# Side-chain changes in a nanobody designed against thioredoxin

The target was thioredoxin from Campylobacterota.

Target sequence: MKKITISLILIVLTLLAHDFGNVPEKKLSQIKKDRPLMVMIGKTHCIWCDSMAPQIKEIKEQYPKTVIYYMNVDKAPLDAINNNISELPVQLFYDKNGKEVARHVGYINKKGLLEYLRKYGVLVE

Starting nanobody, numbered sequentially along the chain: EVQLVESGGGLVQAGGSLRLSCVASGITISNAVMAWYRQPPGNERDWVATIFGSLEFYADSVKGRFTVSRDNAKNTLYLQMNSLEPEDTATYYCWDLNRKIWGQGTLVTVSS

In silico complex, binder last:
């Protein structure tokens, strides 16, 4: 019983790794920035990015009108360079005019991320 | 005066290895976007690899064979090239994207 339970937990964790749910993946240069939005910047095999993925998935599920994108820097190296992404993860916040109004570098949990989303007008309740 | 000086090029057999160096003077590269480009004979310069902070990016043609790294104490950028192929023959250039400065290049010839 414990062997089966351990295997199921490992399988579930593997299946949930890097799962952002309904958050679309796009390059920063391809995102139309005509509304307040957040972009989560990460890559595969990034522990802190993987730790944030389920929390961002929960936010998107709870606030489906809130606009969030994910960008994988390995698929978009020029976008990362042009936007000064030198560490991971990063969360970029844009206003309705496409201006970057804030960024956070590093891990931040769901509670802290919701505070940013509210502060910069991205959260749609 | 800001300079980037590449070294470590030469003639090597296919399957061999070389390490290129790019020594920077007059600037500190620790906060810079640093890259390697290469120009095959008769062709344009092609991007090879970039290092920015803790991130490394590679062209598909060199992934798994080449490694870019930086020694901040020596103010030096490196390119470790393994499993070299004849199509890797080129003049290799160091690039500082922030200052838009090229090095003079170092020639790598890979023979079959």
């Amino acid at each position: 019983m414990k062997k089966i339970t351990i295997s199921l937990i490992l399988i579930v964790l593997t299946l949930l790794a890097h799962d952002f749910g309904n958050v679309p993946e796009k390059k920063l240069s391809q995102i139309k920035k005509d509304r307040p939005l957040m972009v989560m910047i990460g890559k595969t095999h990034c522990i802190w990015c993987d730790s944030m993925a389920p929390q961002i998935k929960e936010i998107k599920e709870q606030y489906p009108k809130t606009v969030i994108y994910y960008m994988n820097v390995d698929k978009a190296p020029l976008d990362a360079i042009n936007n000064n992404i030198s560490e991971l993860p990063v969360q970029l916040f844009y206003d309705k005019n496409g201006k970057e109004v804030a960024r956070h570098v590093g891990y931040i949990n769901k509670k802290g991320l919701l505070e940013y989303l509210r502060k910069y007008g991205v959260l749609v309740e | 005066e800001v300079q980037l000086v590449e070294s470590g090029g030469g003639l090597v057999q296919a399957g061999g290895s070389l390490r290129l160096s790019c020594v920077a003077s007059g600037i500190t590269i620790s906060n810079a976007v640093m890259a390697w480009y290469r120009q095959p004979p008769g062709n344009e310069r092609d991007w090879v690899a970039t290092i920015f902070g803790s991130l490394e990016f590679y062209a598909d043609s060199v992934k798994g064979r080449f490694t870019v790294s930086r020694d901040n104490a020596k103010n030096t950028l490196y390119l470790q090239m393994n499993s070299l192929e004849p199509e890797d023959t080129a003049t290799y250039y160091c690039w500082d994207l922030n200052r838009k400065i090229w090095g003079q290049g170092t020639l790598v010839t890979v023979s079959s």

All structures and changes in binding described here were predicted by computation, not measured.

## Round 1: Phe57Ile

Phe57Ile, in the binder's CDR2, was expected to hurt binding greatly compared with the starting design, the initial reference. The phenyl ring had rested against target Val73, Pro77 and Ile81, whereas the isoleucine variant could not be placed reliably on the target. A smaller, branched side chain probably could not span this hydrophobic patch.

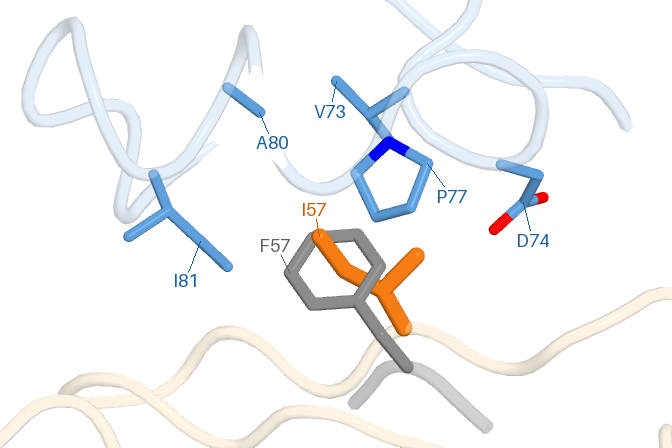
Phe57Ile beside target Val73, Asp74, Pro77, Ala80 and Ile81, with the old side chain gray, the new one orange and target residues blue. The close-ups each come from a single predicted structure, whose polar contacts are dashed; the text follows the consensus of the predictions, so the two can differ.

## Round 2: Gly53Asp

Changing CDR2 Gly53 to aspartate was predicted to hurt severely. Glycine had only grazed target Ser86, and with aspartate no convincing complex emerged. The loop may need glycine's small size or backbone freedom.

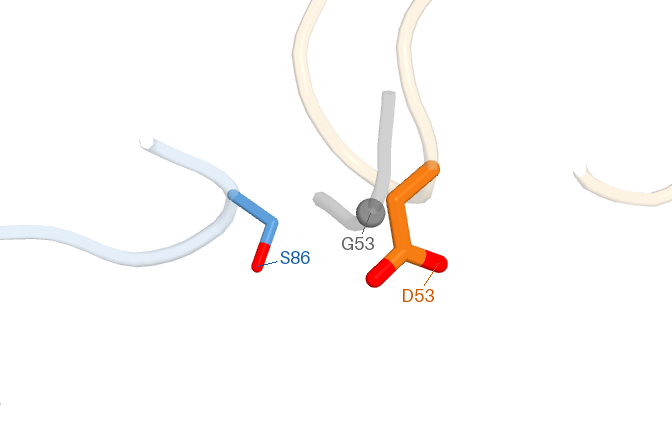
Gly53Asp beside target Ser86.

## Round 3: Val33Pro

Val33Pro, in CDR1, was expected to help, and this design became the reference. Valine had leaned on target Ile81, while proline made no lasting contact. Elsewhere, binder Leu55 gained contact with target Glu87. Proline's rigidity may have acted indirectly on the loops, but the contacts alone did not establish why it helped.

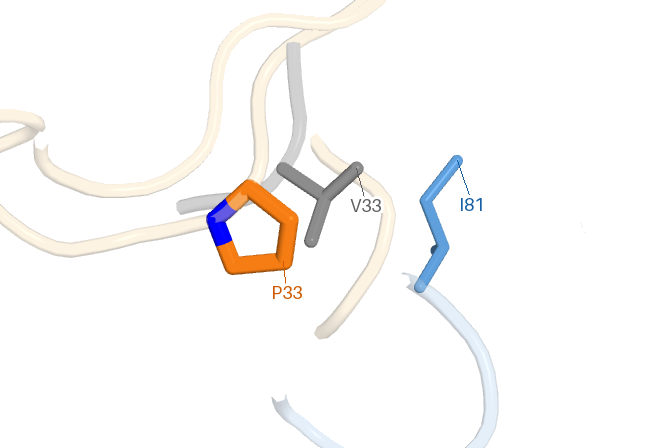
Val33Pro with target Ile81.

## Round 4: Gly53Val

The prediction for Gly53Val was that it would hurt. Valine brushed target Ser86 as lightly as glycine had, while neighboring binder Ser54 lost its backbone-to-backbone hydrogen bond with that residue. The branched side chain plausibly shifted the loop without adding useful packing.

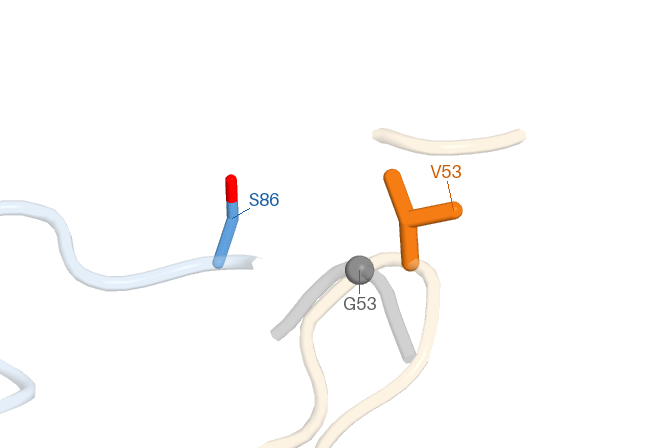
Gly53Val next to target Ser86.

## Round 5: Leu55Phe

Leu55Phe, in CDR2, was expected to hurt substantially. Leucine had lain along the target loop from Ile85 to Leu88, but the phenylalanine variant had no dependable binding position. Both residues are hydrophobic, so the larger, rigid ring was perhaps the wrong shape for this surface.

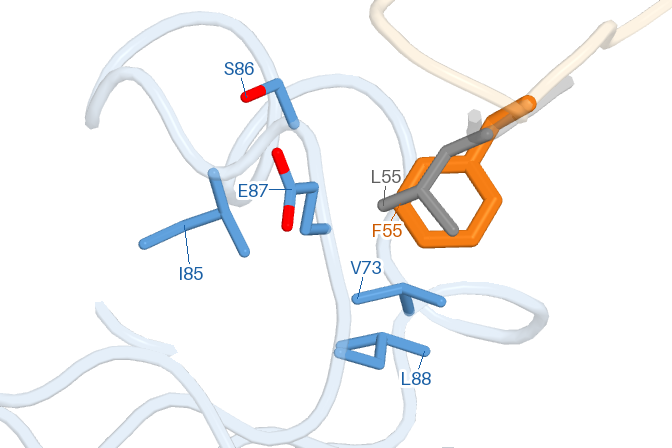
Leu55Phe with target Val73 and Ile85 through Leu88.

## Round 6: Leu97Arg

In CDR3, Leu97Arg was expected to help greatly, and it joined Val33Pro in the reference. Leucine had scarcely reached target Ile81. Arginine formed hydrogen bonds to that residue's backbone and to target Asn84, and the binder's framework Trp47 also gained packing against target Ile81. Arginine's length and hydrogen-bond donors appeared to suit the polar groups exposed where the target's helix gave way to a loop.

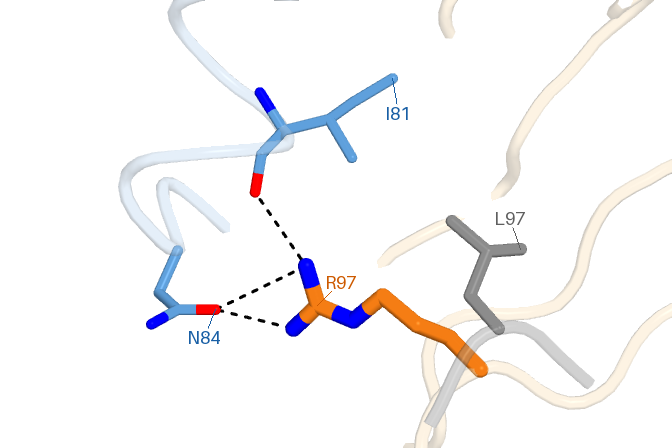
Leu97Arg with target Ile81 and Asn84.

## Round 7: Tyr58Arg

Replacing CDR2 Tyr58 with arginine was predicted to hurt. Both side chains made only glancing contact with target Pro77, so the contacts left the result unexplained. Tyrosine may have supported the binder's own structure.

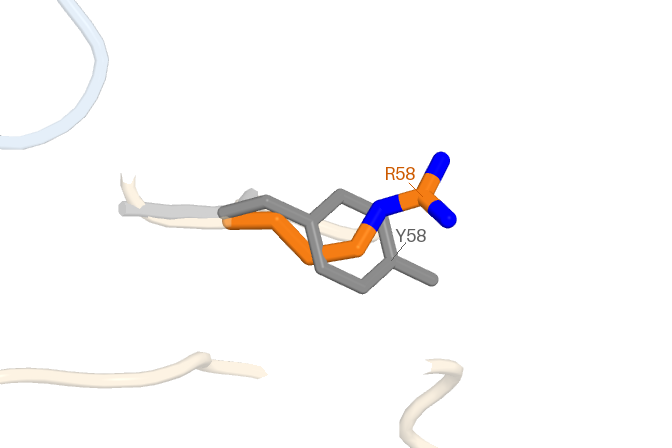
Tyr58Arg, with no target residue near enough to show.

## Round 8: Arg97Tyr

Arg97Tyr was expected to hurt by a wide margin. Tyrosine packed against target Ile81 but gave up arginine's hydrogen bonds to that residue and target Asn84. Binder Pro33 and Phe52 gained contact with target Ile81, and binder Phe57 with target Asp74, while binder Trp47 lost its hold on target Pro77, Leu78 and Ile81. The binder seemed to have shifted into an arrangement whose new packing could not repay those losses.

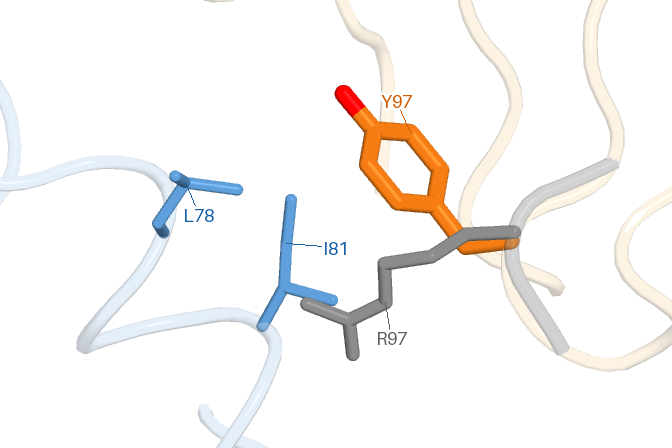
Arg97Tyr with target Leu78 and Ile81, the old binder superimposed on the new pose.

## Round 9: Arg97Gln

Glutamine in place of Arg97 was predicted to hurt, so arginine stayed. The new side chain merely skimmed target Ile81 and Asn82, making neither of arginine's hydrogen bonds, and binder Trp47 lost contact with target Ile81. Polarity alone was apparently insufficient, perhaps because glutamine is shorter.

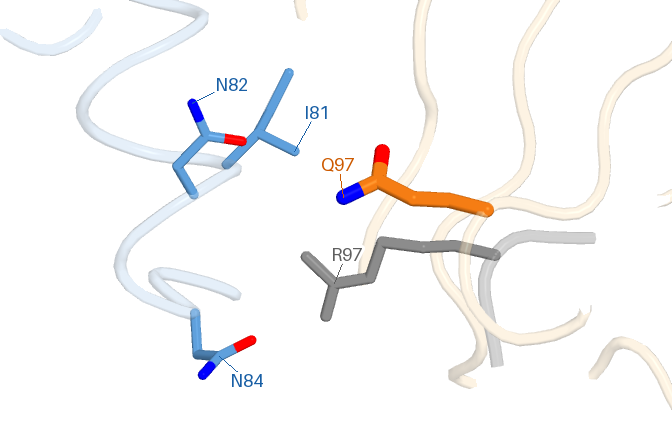
Arg97Gln with target Ile81, Asn82 and Asn84.

## Round 10: Gly53Arg

Gly53Arg was expected to hurt. Where glycine had hardly met target Ser86, arginine packed against it and formed a salt bridge with target Glu87. However, binder Ser54 lost its backbone hydrogen bond to target Ser86, just as it had with Gly53Val. Together with the aspartate result, this suggested that the loop geometry allowed by glycine mattered more than added side-chain contacts.

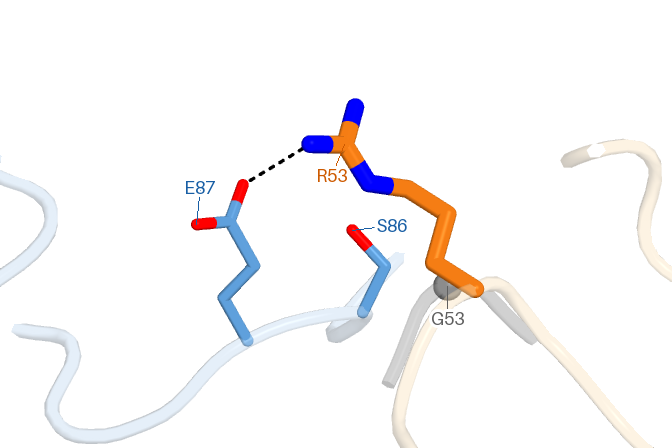
Gly53Arg beside target Ser86 and Glu87.

## Round 11: Phe52Ile

The CDR2 change Phe52Ile was predicted to hurt badly. Phenylalanine had covered target Asn84, Ile85 and Ser86. Isoleucine retained only the last of these, although both it and binder Arg97 gained packing against target Ile81. The broad aromatic face probably fitted the target loop in a way that a branched chain could not.

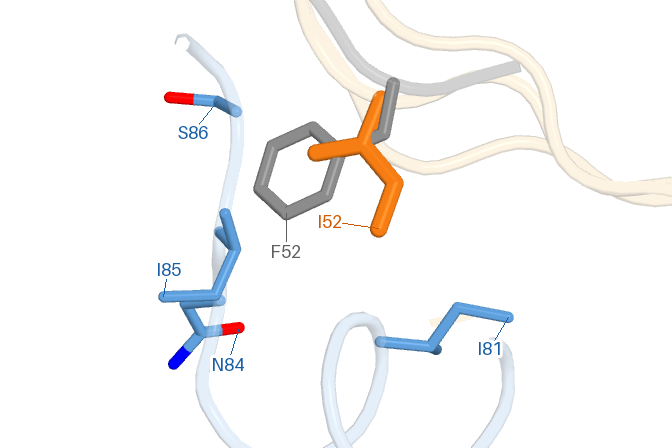
Phe52Ile with target Ile81, Asn84, Ile85 and Ser86.

## Round 12: Phe52Val

Phe52Val was likewise expected to hurt greatly. Of the ring's contacts, valine kept only target Ser86. Binder Arg97 also traded its hydrogen bonds to target Ile81 and Asn84 for packing against target Ile81 and a hydrogen bond to target Asn82. The loss common to both smaller residues was coverage of the target loop, making that the likelier cause.

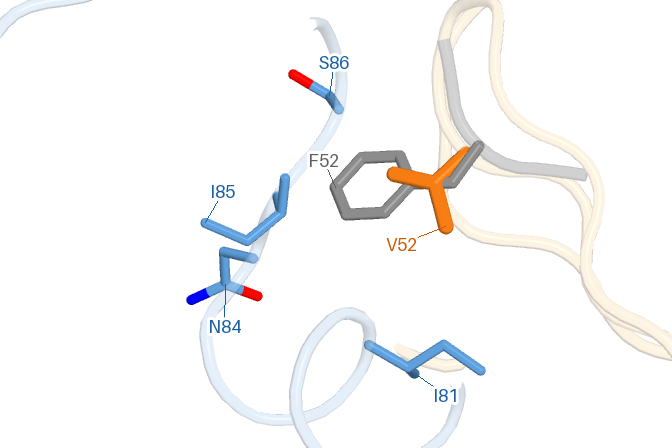
Phe52Val with target Ile81 and Asn84 through Ser86.

## Round 13: Tyr58Pro

Exchanging binder Tyr58 for proline was predicted to hurt severely. The faint contact with target Pro77 disappeared, which seemed too little to explain the effect. Proline restricts the backbone and lacks an amide hydrogen, so it may have distorted the strand carrying binder Phe57, besides removing any support from tyrosine.

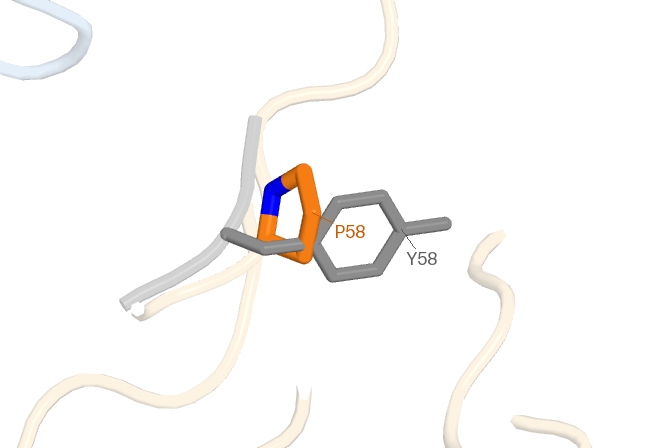
Tyr58Pro, with no target residue close enough to draw.

## Round 14: Asn31Gly

Asn31Gly, in CDR1, was expected neither to help nor to hurt appreciably, and the reference kept asparagine. Neither residue made a persistent contact with the target, consistent with a position outside the interface.

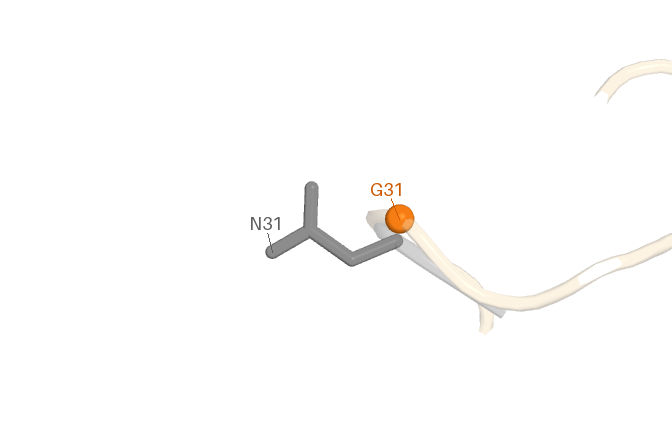
Asn31Gly, with no target residue in drawing range.

## Round 15: Phe57Tyr

Phe57Tyr was expected to help and was carried into the reference alongside Val33Pro and Leu97Arg. Tyrosine preserved the ring's packing against target Val73, Pro77, Ala80 and Ile81 and added a hydrogen bond to the backbone of target Ile85. Unlike isoleucine, it retained the aromatic surface, and its hydroxyl presumably supplied the gain by reaching a polar partner at the patch's edge.

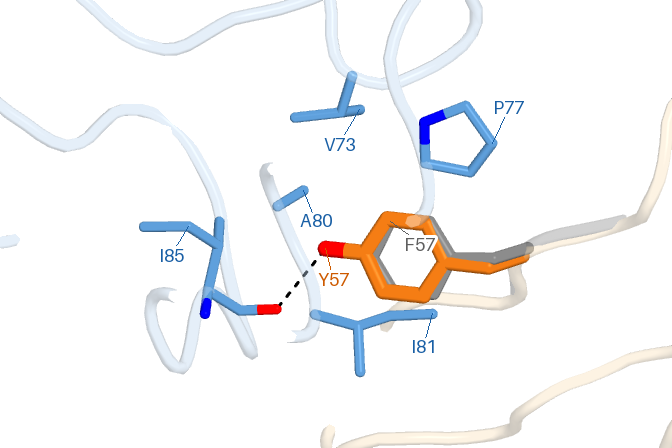
Phe57Tyr with target Val73, Pro77, Ala80, Ile81 and Ile85.

## Round 16: Leu55Arg

For Leu55Arg, the expectation was that it would hurt. Arginine kept leucine's contacts with target Ser86, Glu87 and Leu88 and made a salt bridge with target Asp74, but no longer packed against target Ile85. A surface salt bridge competes with water and may not have offset the lost hydrophobic contact. Taken with Leu55Phe, this pointed to a preference for leucine's size and shape.

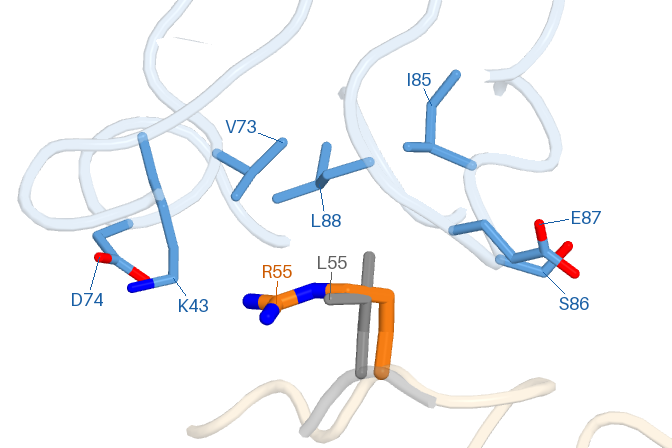
Leu55Arg with target residues including Asp74 and Ile85 through Leu88.

## Val33Pro + Phe57Tyr + Leu97Arg

The best design combined Val33Pro + Phe57Tyr + Leu97Arg. Together these changes were expected to help binding greatly relative to the start, and the interface was predicted with confidence.

Final sequence: EVQLVESGGGLVQAGGSLRLSCVASGITISNAPMAWYRQPPGNERDWVATIFGSLEYYADSVKGRFTVSRDNAKNTLYLQMNSLEPEDTATYYCWDRNRKIWGQGTLVTVSS

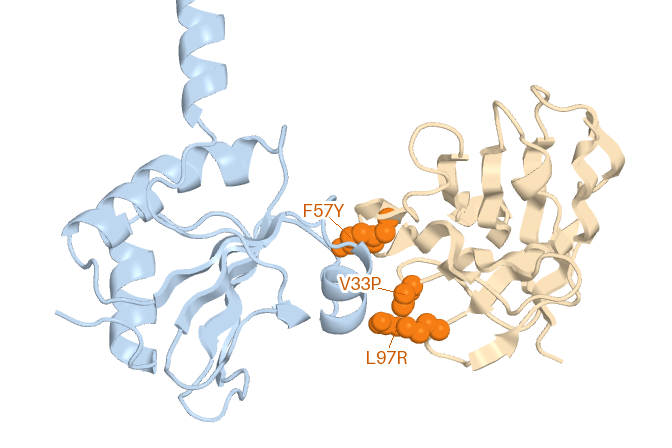
The whole final complex, with the target pale blue, the binder pale orange and the side chains that differ from the start as orange spheres.

The predictions favored a binder that covered the target's hydrophobic patch around Pro77 and Ile81 while hydrogen bonding to the backbone nearby. An aromatic ring at binder position 57 suited the patch, with tyrosine also reaching the backbone of target Ile85. Along the target loop from Asn84 to Leu88, the preferred binder residues were aromatic Phe52 and aliphatic Leu55, with Gly53 apparently letting Ser54 pair with the backbone of target Ser86. Binder position 97 favored arginine, a long donor able to reach target Ile81 and Asn84, and position 33 favored proline over valine despite its lack of steady contact. Binder Trp47 and Thr50 added packing on the helix and binder Lys63 bonded to the backbone of target Asp74, though none of these three was varied.

The predictions disfavored replacing the binder's rings at 52 and 57 with branched aliphatic side chains, adding a side chain at 53, enlarging Leu55, or giving up Tyr58 or Arg97. Neither new salt bridge improved predicted binding when it came at the cost of a backbone hydrogen bond or hydrophobic packing.